# Nanobody mutations against a DsrE family protein

The target was a DsrE family protein from Acidiferrobacter thiooxydans.

Target sequence: MPTPTFFRGKVLKAVIEVDSAAPARWNYAVAVLSNIEKAFGKNPRRYRLELVAFGPGIRMLSIWSDAHNRMALTQLAAHGLKIRACHNAMLANHLTRKDIFAFARVVPAGVLEIARKEMQGYVALKP

Starting nanobody (VHH) sequence: QVQLQESGGGLVQAGGSLRLSCAASGRTFIIRTMGWFRKAPGKEREFVAAILWSSGSTYYADSVKGRFAFSRDNAKNTVYLQMNSLKPEDTAVYYCVAGRDDDEDNIEEYDYDYWGQGTQVTVSS

Folding the sequences together gives this model.
């Protein structure tokens, strides 16, 4: 089915929330991001996408996560996905910067990053 | 990959002026914002100014509004920060930065993916 006419002439700004340690939930988040990119013809002028991992979801950003997750995130980051790691979640899960993908940036608090993005006109989506 | 090269730093007396330049090279088509941060001794890095790549719209930290003017040269992928009425408090290493977002309130370090090496500005009393 075609992308809704509502999005003609608009730039979708979305922040994707990840707060689960379950790889099945990570796989779904990756699929949602990929589907958004495809819906806009993979034209980076048509969307601004950010993923924020917090709480138990911080484990999605570990360089020791499963191979499917690592490959998917590397691919999405290469295509322009901004990835943010909650520092509070890293501390709670005993992860340091060495444990997190180089393409991810650390933010002080994931929920505050999500709020800041919504105040900037991003919609928050929780796959 | 984006590389950023600063120039124009130096020593100046209070009340004086300097113009900083930053040239971007590499995969510059991904840049949507260019800006400046600064690091003074004993302080954390702080946002100074930014310019939206496509529109030329500028925004500034309160501490520099009215004294600093940001501009660009689209033909050369270069931005300029004109710094007037300089104060000793402006003494810092100034870092050129570039980001992939085009919002006017991106004032956090983690909004910017690419950082230059820094250029020293020293304002003597």
């Amino acid at each position: 089915m075609p992308t809704p006419t509502f999005f003609r002439g608009k730039v979708l700004k979305a922040v994707i929330e990840v707060d689960s340690a379950a790889p099945a939930r990570w796989n779904y988040a990756v699929a949602v991001l990929s589907n958004i990119e495809k819906a806009f013809g993979k034209n980076p002028r048509r969307y601004r996408l950010e993923l924020v991992a917090f709480g138990p979801g911080i484990r999605m950003l570990s360089i020791w996560s499963d191979a499917h997750n690592r490959m998917a995130l590397t691919q999405l980051a290469a295509h322009g996905l901004k990835i943010r790691a909650c520092h509070n979640a890293m501390l709670a899960n005993h992860l340091t910067r060495k444990d997190i993908f180089a393409f991810a940036r650390v933010v002080p608090a994931g929920v505050l990053e999500i709020a800041r993005k919504e105040m900037q006109g991003y919609v928050a989506l929780k796959p | 990959q984006v590389q950023l090269q600063e120039s124009g730093g130096g020593l100046v007396q209070a009340g004086g002026s300097l113009r900083l330049s930053c040239a971007a090279s590499g995969r510059t088509f991904i840049i949507r914002t260019m800006g400046w941060f600064r690091k003074a001794p004993g302080k954390e890095r702080e946002f100074v100014a930014a310019i939206l790549w496509s529109s030329g719209s500028t925004y500034y930290a309160d501490s520099v509004k009215g004294r600093f003017a940001f501009s660009r040269d689209n033909a050369k992928n270069t931005v300029y920060l004109q710094m007037n009425s300089l104060k000793p408090e402006d003494t810092a290493v100034y870092y050129c930065v570039a980001g992939r977002d085009d919002d006017e309130d991106n004032i956090e370090e983690y909004d910017y993916d690419y950082w230059g090496q820094g250029t020293q500005v020293t304002v003597s009393s």

The site spanned helical target residues (including Pro44, Arg45, Arg116, Lys117 and Gln120), strand residues (Arg48, Lys82, Arg84, Arg105, Val107) and loop residues (Gly80, Pro108, Tyr122). Numbering is sequential along each chain and follows no antibody scheme.

All structures and effects were computed, and none was confirmed by experiment. Each design was built on and compared with the baseline, the best design up to that point.

## Asp101Gly, Tyr110Val and Tyr112Phe

These CDR3 mutations greatly reduced predicted binding, and no reliable pose emerged. In the baseline, Asp101 formed salt bridges with target Lys82 and Lys117, while Tyr110 lay against target Arg105, Val107 and Pro108. Losing either the charge or the ring may have been costly.

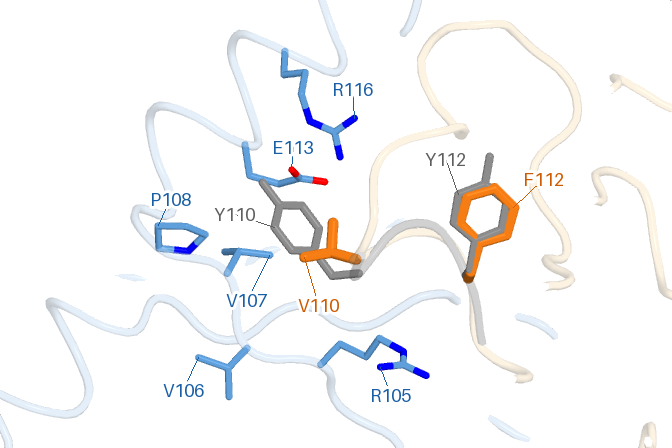
Tyr110Val and Tyr112Phe overlaid on the baseline pose, with old side chains gray, new ones orange and target residues, including Val107 and Pro108, blue. Only one of the repeated predictions is pictured each time, with dashes for its possible hydrogen bonds; only those that persist from model to model count as bonds in the text.

## Arg32Gln, Arg100Asn and Asp113Arg

The predicted effect of this trio was negative. Gln32 hydrogen-bonded to target Arg48, and Asn100 to target Gly80 and Lys82. However, the salt bridges from Asp113 to target Arg105 and from Asp101 to target Lys82 disappeared, perhaps outweighing those gains.

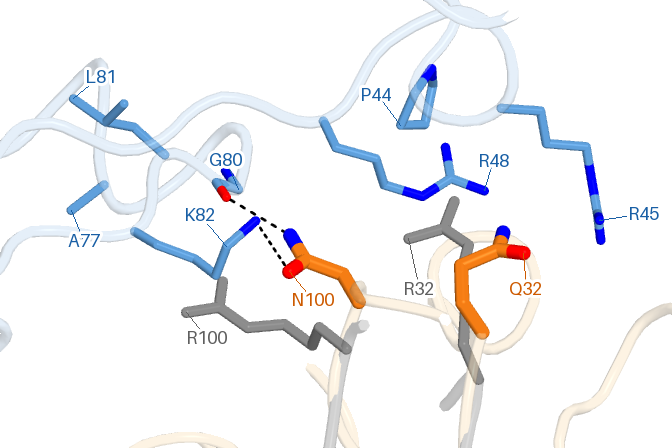
Arg100Asn and Arg32Gln with target Arg48, Gly80 and Lys82.

## Arg100Lys, Asp111Ser and Tyr112Trp

This design was expected to be a much weaker binder and could not be placed with confidence. Serine could not keep Asp111's salt bridge to target Arg116, a plausible cause, though the other mutations may have contributed.

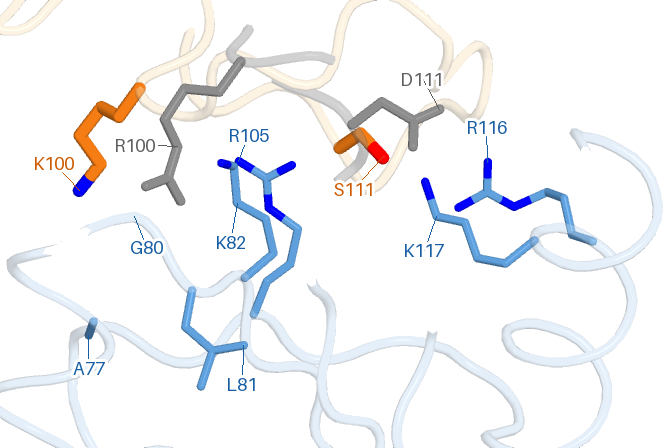
Asp111Ser and Arg100Lys with target Lys82 and Arg116.

## Arg32Tyr, Ile107Thr and Tyr110Glu

Predicted binding fell sharply with these mutations, leaving the pose uncertain. Ile107 had made no stable contact, whereas Tyr110 had covered target Val107 and Pro108, a nonpolar patch probably ill suited to glutamate.

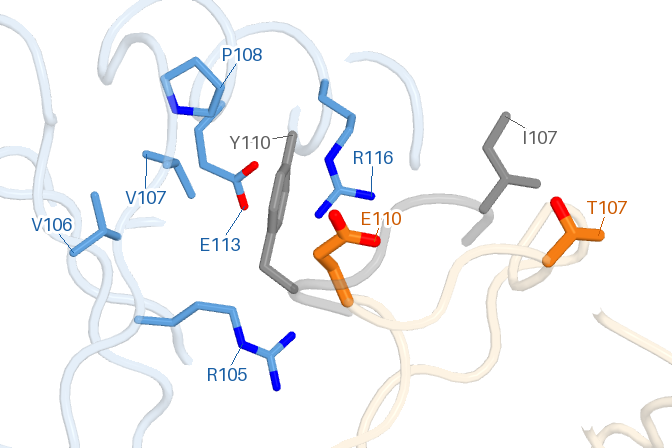
Tyr110Glu and Ile107Thr with target Val107, Pro108 and Arg116.

## Arg32Glu, Asp105Arg and Glu108Trp

Together these improved predicted binding, and the design became the baseline. In CDR1, Arg32 had sat near the like charge of target Arg48; Glu32 instead formed salt bridges with target Arg45 and Arg48. Relief of that repulsion may have helped, although it was not tested alone. Binder Arg105 still rested on target Gln120 without aspartate's hydrogen bond, and Trp108, like the glutamate before it, only grazed target Arg116.

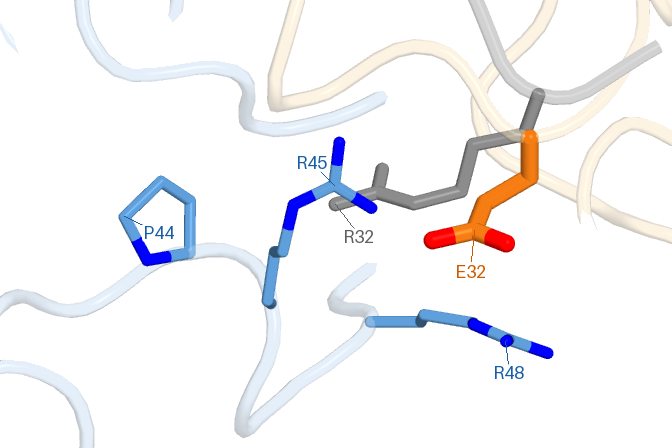
Arg32Glu with target Pro44, Arg45 and Arg48.

## Tyr110Asp and Tyr112Trp

The pair had a strongly negative predicted effect and gave no dependable pose. Aspartate put a charge where Tyr110 had met target Val107 and Pro108, a likely mismatch. Tyr112 had only brushed target Arg105, so tryptophan's role was unclear.

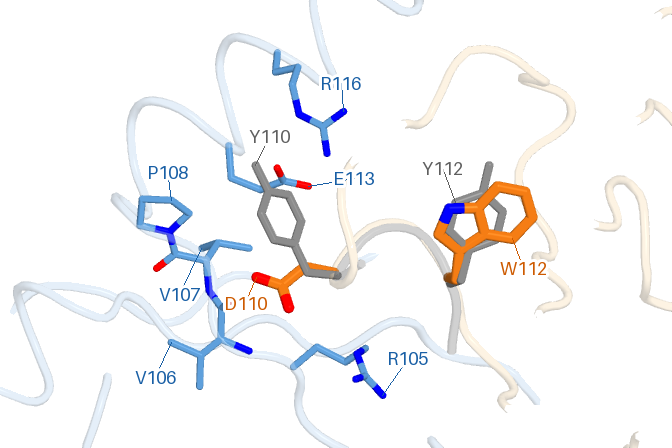
Tyr110Asp and Tyr112Trp overlaid on the baseline pose, with target Arg105, Val107 and Pro108.

## Asp101Ser and Asp111Glu

A much weaker binder was expected from these mutations, with no settled pose. Serine removed the charge that paired Asp101 with target Lys82 and Lys117. Glu111 remained acidic, but its extra length may have disturbed the salt bridge to target Arg116.

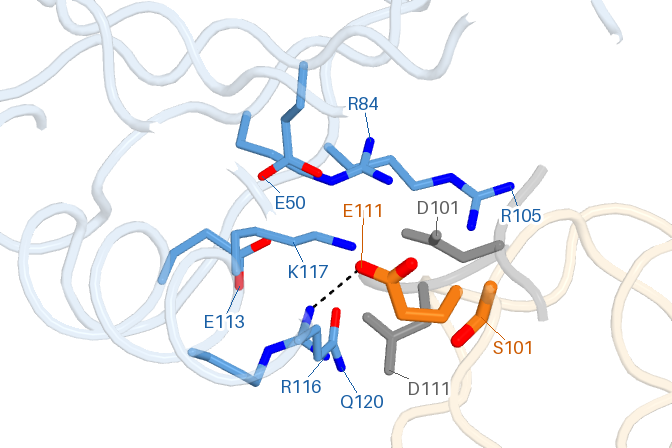
Asp111Glu and Asp101Ser with target Arg116 and Lys117.

## Arg100Tyr and Arg105Lys

These binder mutations greatly reduced predicted binding and left the complex poorly defined. Arg100 had hydrogen-bonded to the target backbone at Pro44, Tyr47 and Gly80, a network that tyrosine probably could not reproduce. Binder Arg105 had leaned on target Gln120.

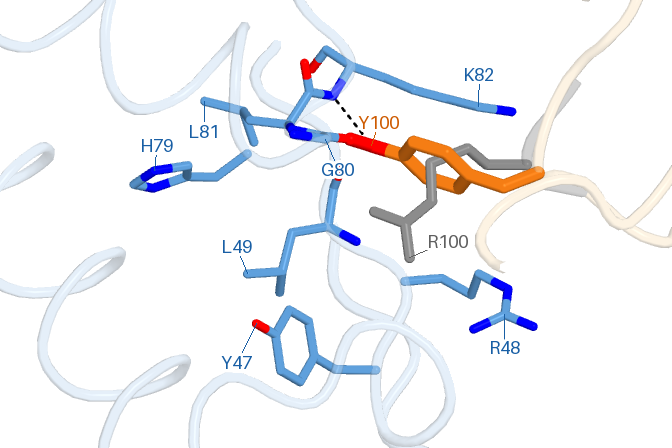
Arg100Tyr with target Tyr47, Gly80 and Lys82.

## Ile31Ala, Asp102Ser and Tyr114Phe

The predicted effect here was strongly negative, without a trustworthy pose. Ile31 had made only glancing contact and Tyr114 nothing consistent, so the likeliest cause was loss of Asp102's salt bridge to target Arg48.

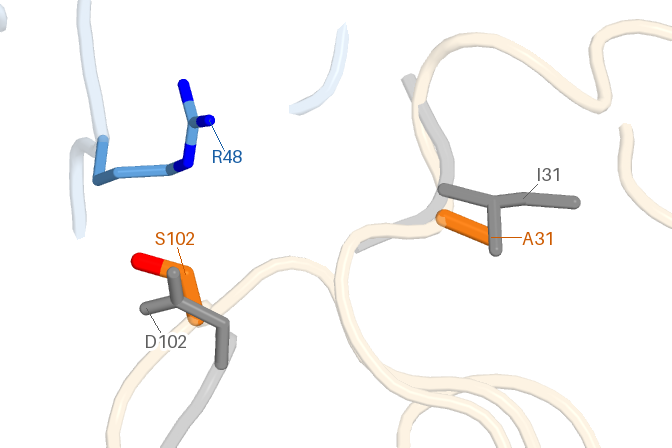
Asp102Ser and Ile31Ala with target Arg48.

## Phe29Leu and Glu32Leu

With both leucines, the design was expected to be a stronger binder and became the baseline. Leu32 stayed against target Arg48 without glutamate's salt bridges, and Leu29 touched target Pro44 and Arg45 only lightly. These local losses did not explain the gain. New backbone hydrogen bonds, from Arg100 to target Lys82 and from Tyr112 to target Arg105, suggested that CDR3 was better seated.

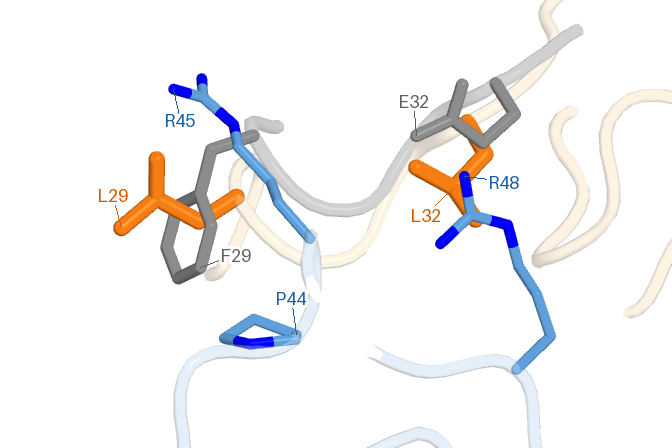
Phe29Leu and Glu32Leu with target Pro44, Arg45 and Arg48.

## Arg27Ser and Asp102Gln

Predicted binding dropped steeply for this pair, and no convincing pose was found. Arg27 had only skimmed target Ala78 and His79. Neutral glutamine could not preserve Asp102's salt bridge to target Arg48, which probably mattered more.

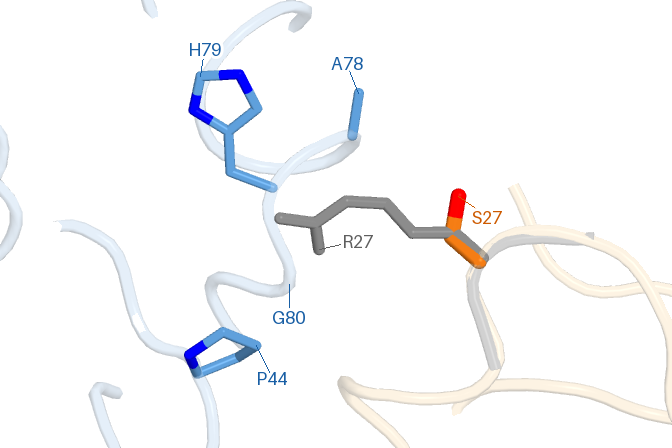
Arg27Ser overlaid on the baseline pose, with target Ala78 and His79.

## Leu32Lys and Tyr110Gly

These mutations had a large negative predicted effect, and the binder's placement was uncertain. Lys32 returned a positive charge to the position facing target Arg48, while Gly110 removed the ring covering target Val107 and Pro108. Either could have been responsible.

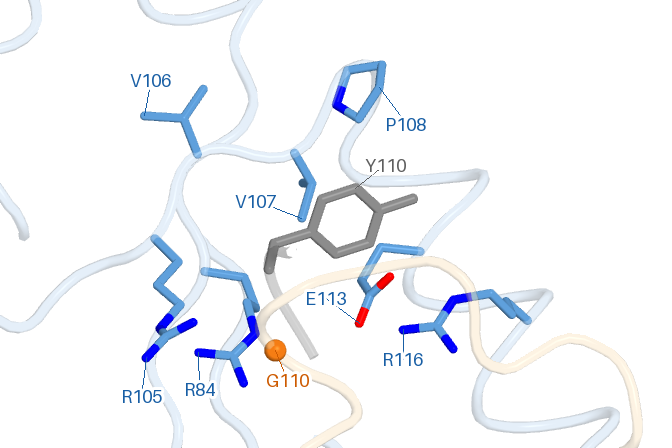
Tyr110Gly with target Arg84, Val107 and Pro108.

## Ser54Asp and Arg100Asn

The predicted effect was positive, and both mutations entered the baseline. In CDR2, Ser54 had lacked a stable contact, whereas Asp54 formed a salt bridge with target Arg45. The shorter Asn100 gave up hydrogen bonds to target Pro44 and Tyr47 but kept those to Gly80 and Lys82. Binder Ile30 also settled against target Gly80, and Leu32 against target Arg45. The new charge pair and closer packing may both have helped.

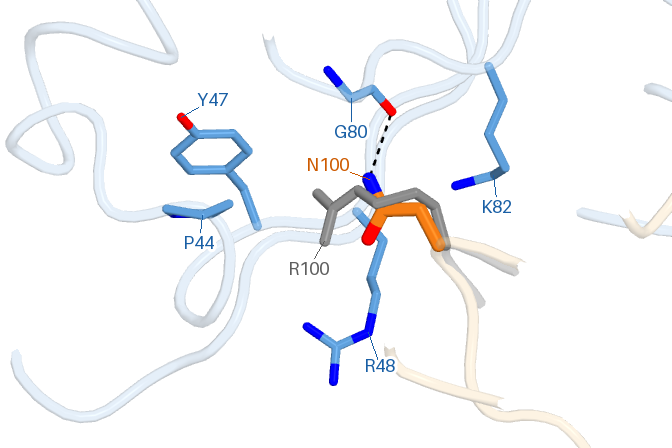
Arg100Asn with target Pro44, Tyr47, Gly80 and Lys82.

## Arg27Tyr and Tyr112His

This pair was expected to give a far weaker binder. Tyr27 still lay against target His79 but lost arginine's hydrogen bond to the target's Ala78 backbone. His112 kept the backbone bond to target Arg105, while Asp101 lost its packing against target Lys82 and Tyr122. These modest changes only partly explained so large a drop.

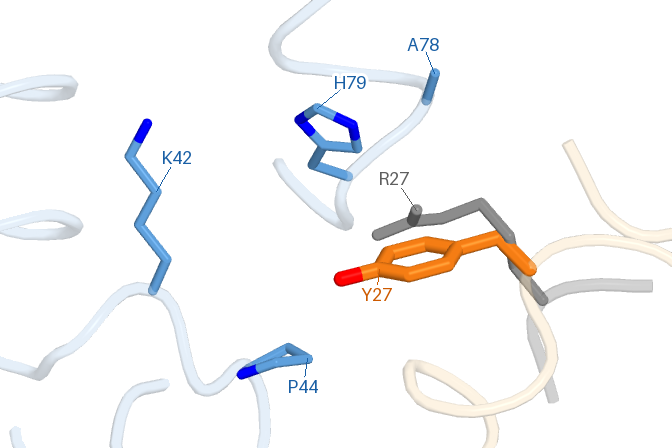
Arg27Tyr with target Ala78 and His79.

## Asn100Ser and Tyr112Lys

Predicted binding was greatly reduced by these mutations, with no reliable pose. Serine may have been too short to reach target Gly80 as Asn100 had. Tyr112 had bonded through its backbone to target Arg105, whose charge could have repelled lysine.

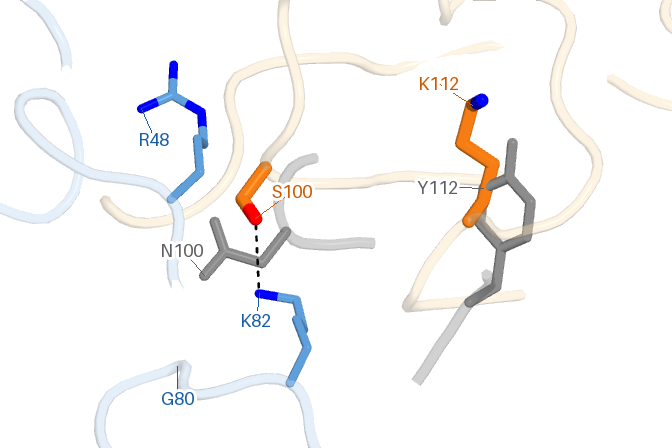
Asn100Ser and Tyr112Lys with target Arg48, Gly80 and Lys82.

## Ile31Val and Asp101Ser

The combined predicted effect was strongly negative, and the pose was unresolved. Ile31 had bonded to target Arg45 through its backbone, which valine could in principle do too. That pointed to Asp101, which had paired with target Lys117 and hydrogen-bonded to target Tyr122.

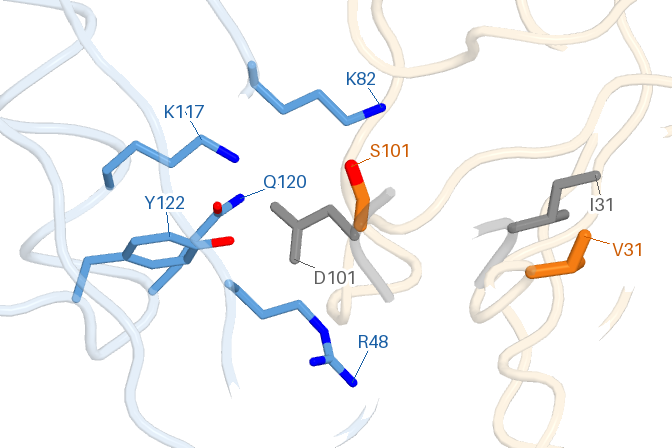
Asp101Ser and Ile31Val with target Lys82, Lys117 and Tyr122.

## Arg105Lys and Tyr110Ala

These binder mutations sharply reduced predicted binding. Ala110 kept the backbone hydrogen bond to target Arg84 but no longer covered Val107 and Pro108, suggesting that the ring itself mattered. Lys105 also lost contact with target Gln120, and binder Asn106 lost its hydrogen bonds to target Arg116 and Gln120.

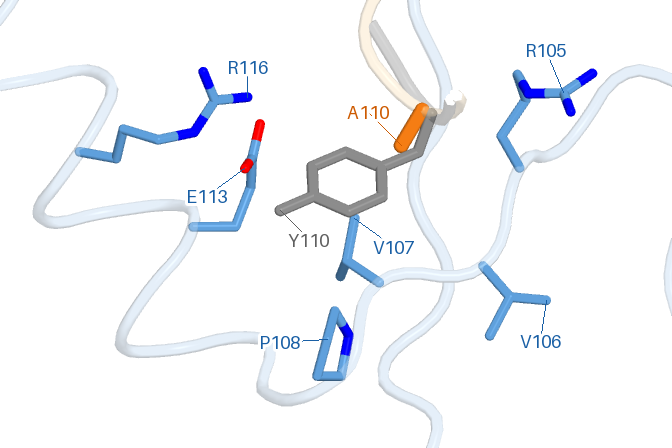
Tyr110Ala with target Val107, Pro108 and Arg116.

## Asp54Val and Asp102Ser

The design was expected to be a much weaker binder and had no credible pose. Asp54 had paired with target Arg45 and Asp102 with target Arg48, so neutralizing both probably left these arginines without charged partners.

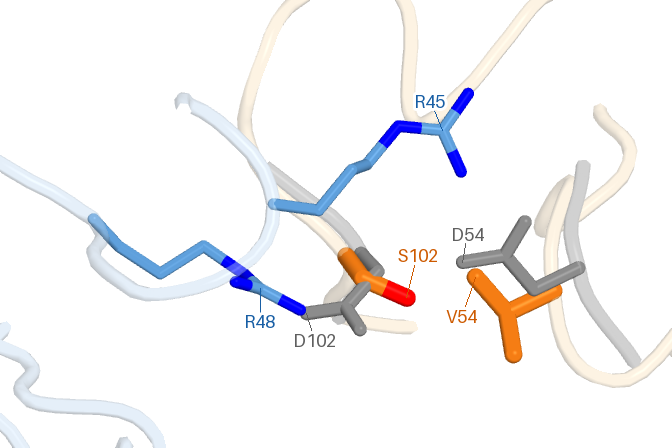
Asp102Ser and Asp54Val overlaid on the baseline pose, with target Arg45 and Arg48.

## Phe29Leu, Arg32Leu, Ser54Asp, Arg100Asn, Asp105Arg and Glu108Trp together

The best design was the baseline established by Ser54Asp and Arg100Asn. It carried these six mutations, had a confidently modelled interface and was expected to be a much stronger binder than the starting nanobody.

Final sequence: QVQLQESGGGLVQAGGSLRLSCAASGRTLIILTMGWFRKAPGKEREFVAAILWDSGSTYYADSVKGRFAFSRDNAKNTVYLQMNSLKPEDTAVYYCVAGNDDDERNIWEYDYDYWGQGTQVTVSS

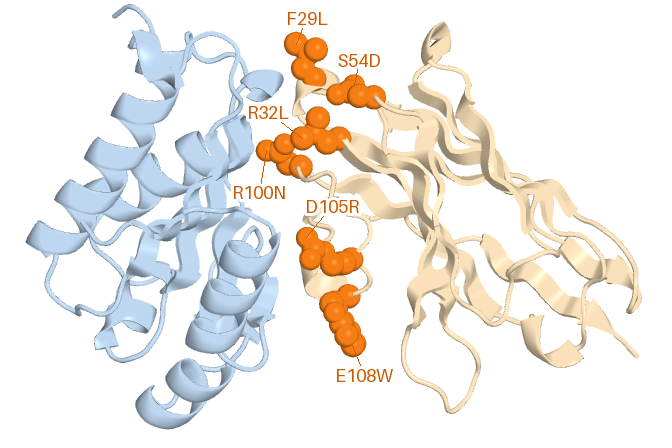
The final complex, with the target pale blue, the binder pale orange and side chains differing from the start as orange spheres.

## What the predictions favored

Mutations were always combined, so preferences at single positions remain inferences. The predictions favored acidic binder residues facing this basic site: Asp54 for target Arg45, Asp101 for Lys117, Asp102 for Arg48, Asp111 for Arg116 and Asp113 for Arg84. They also favored binder Tyr110's aromatic ring over target Val107 and Pro108.

Around that core, they favored nonpolar leucine at binder position 32, alongside target Arg45 and Arg48, and hydrogen-bond donors able to reach the target backbone, such as Arg27 and Asn100. Binder Arg105 and Asn106 supplied contacts with target Gln120.

The changes to avoid were neutralizing binder Asp101 or Asp102 and replacing Tyr110 with a smaller or acidic residue, each of which always came with a large predicted loss. A positive charge at binder position 32 also appeared unfavorable, and every design that replaced Tyr112 was expected to bind far more weakly.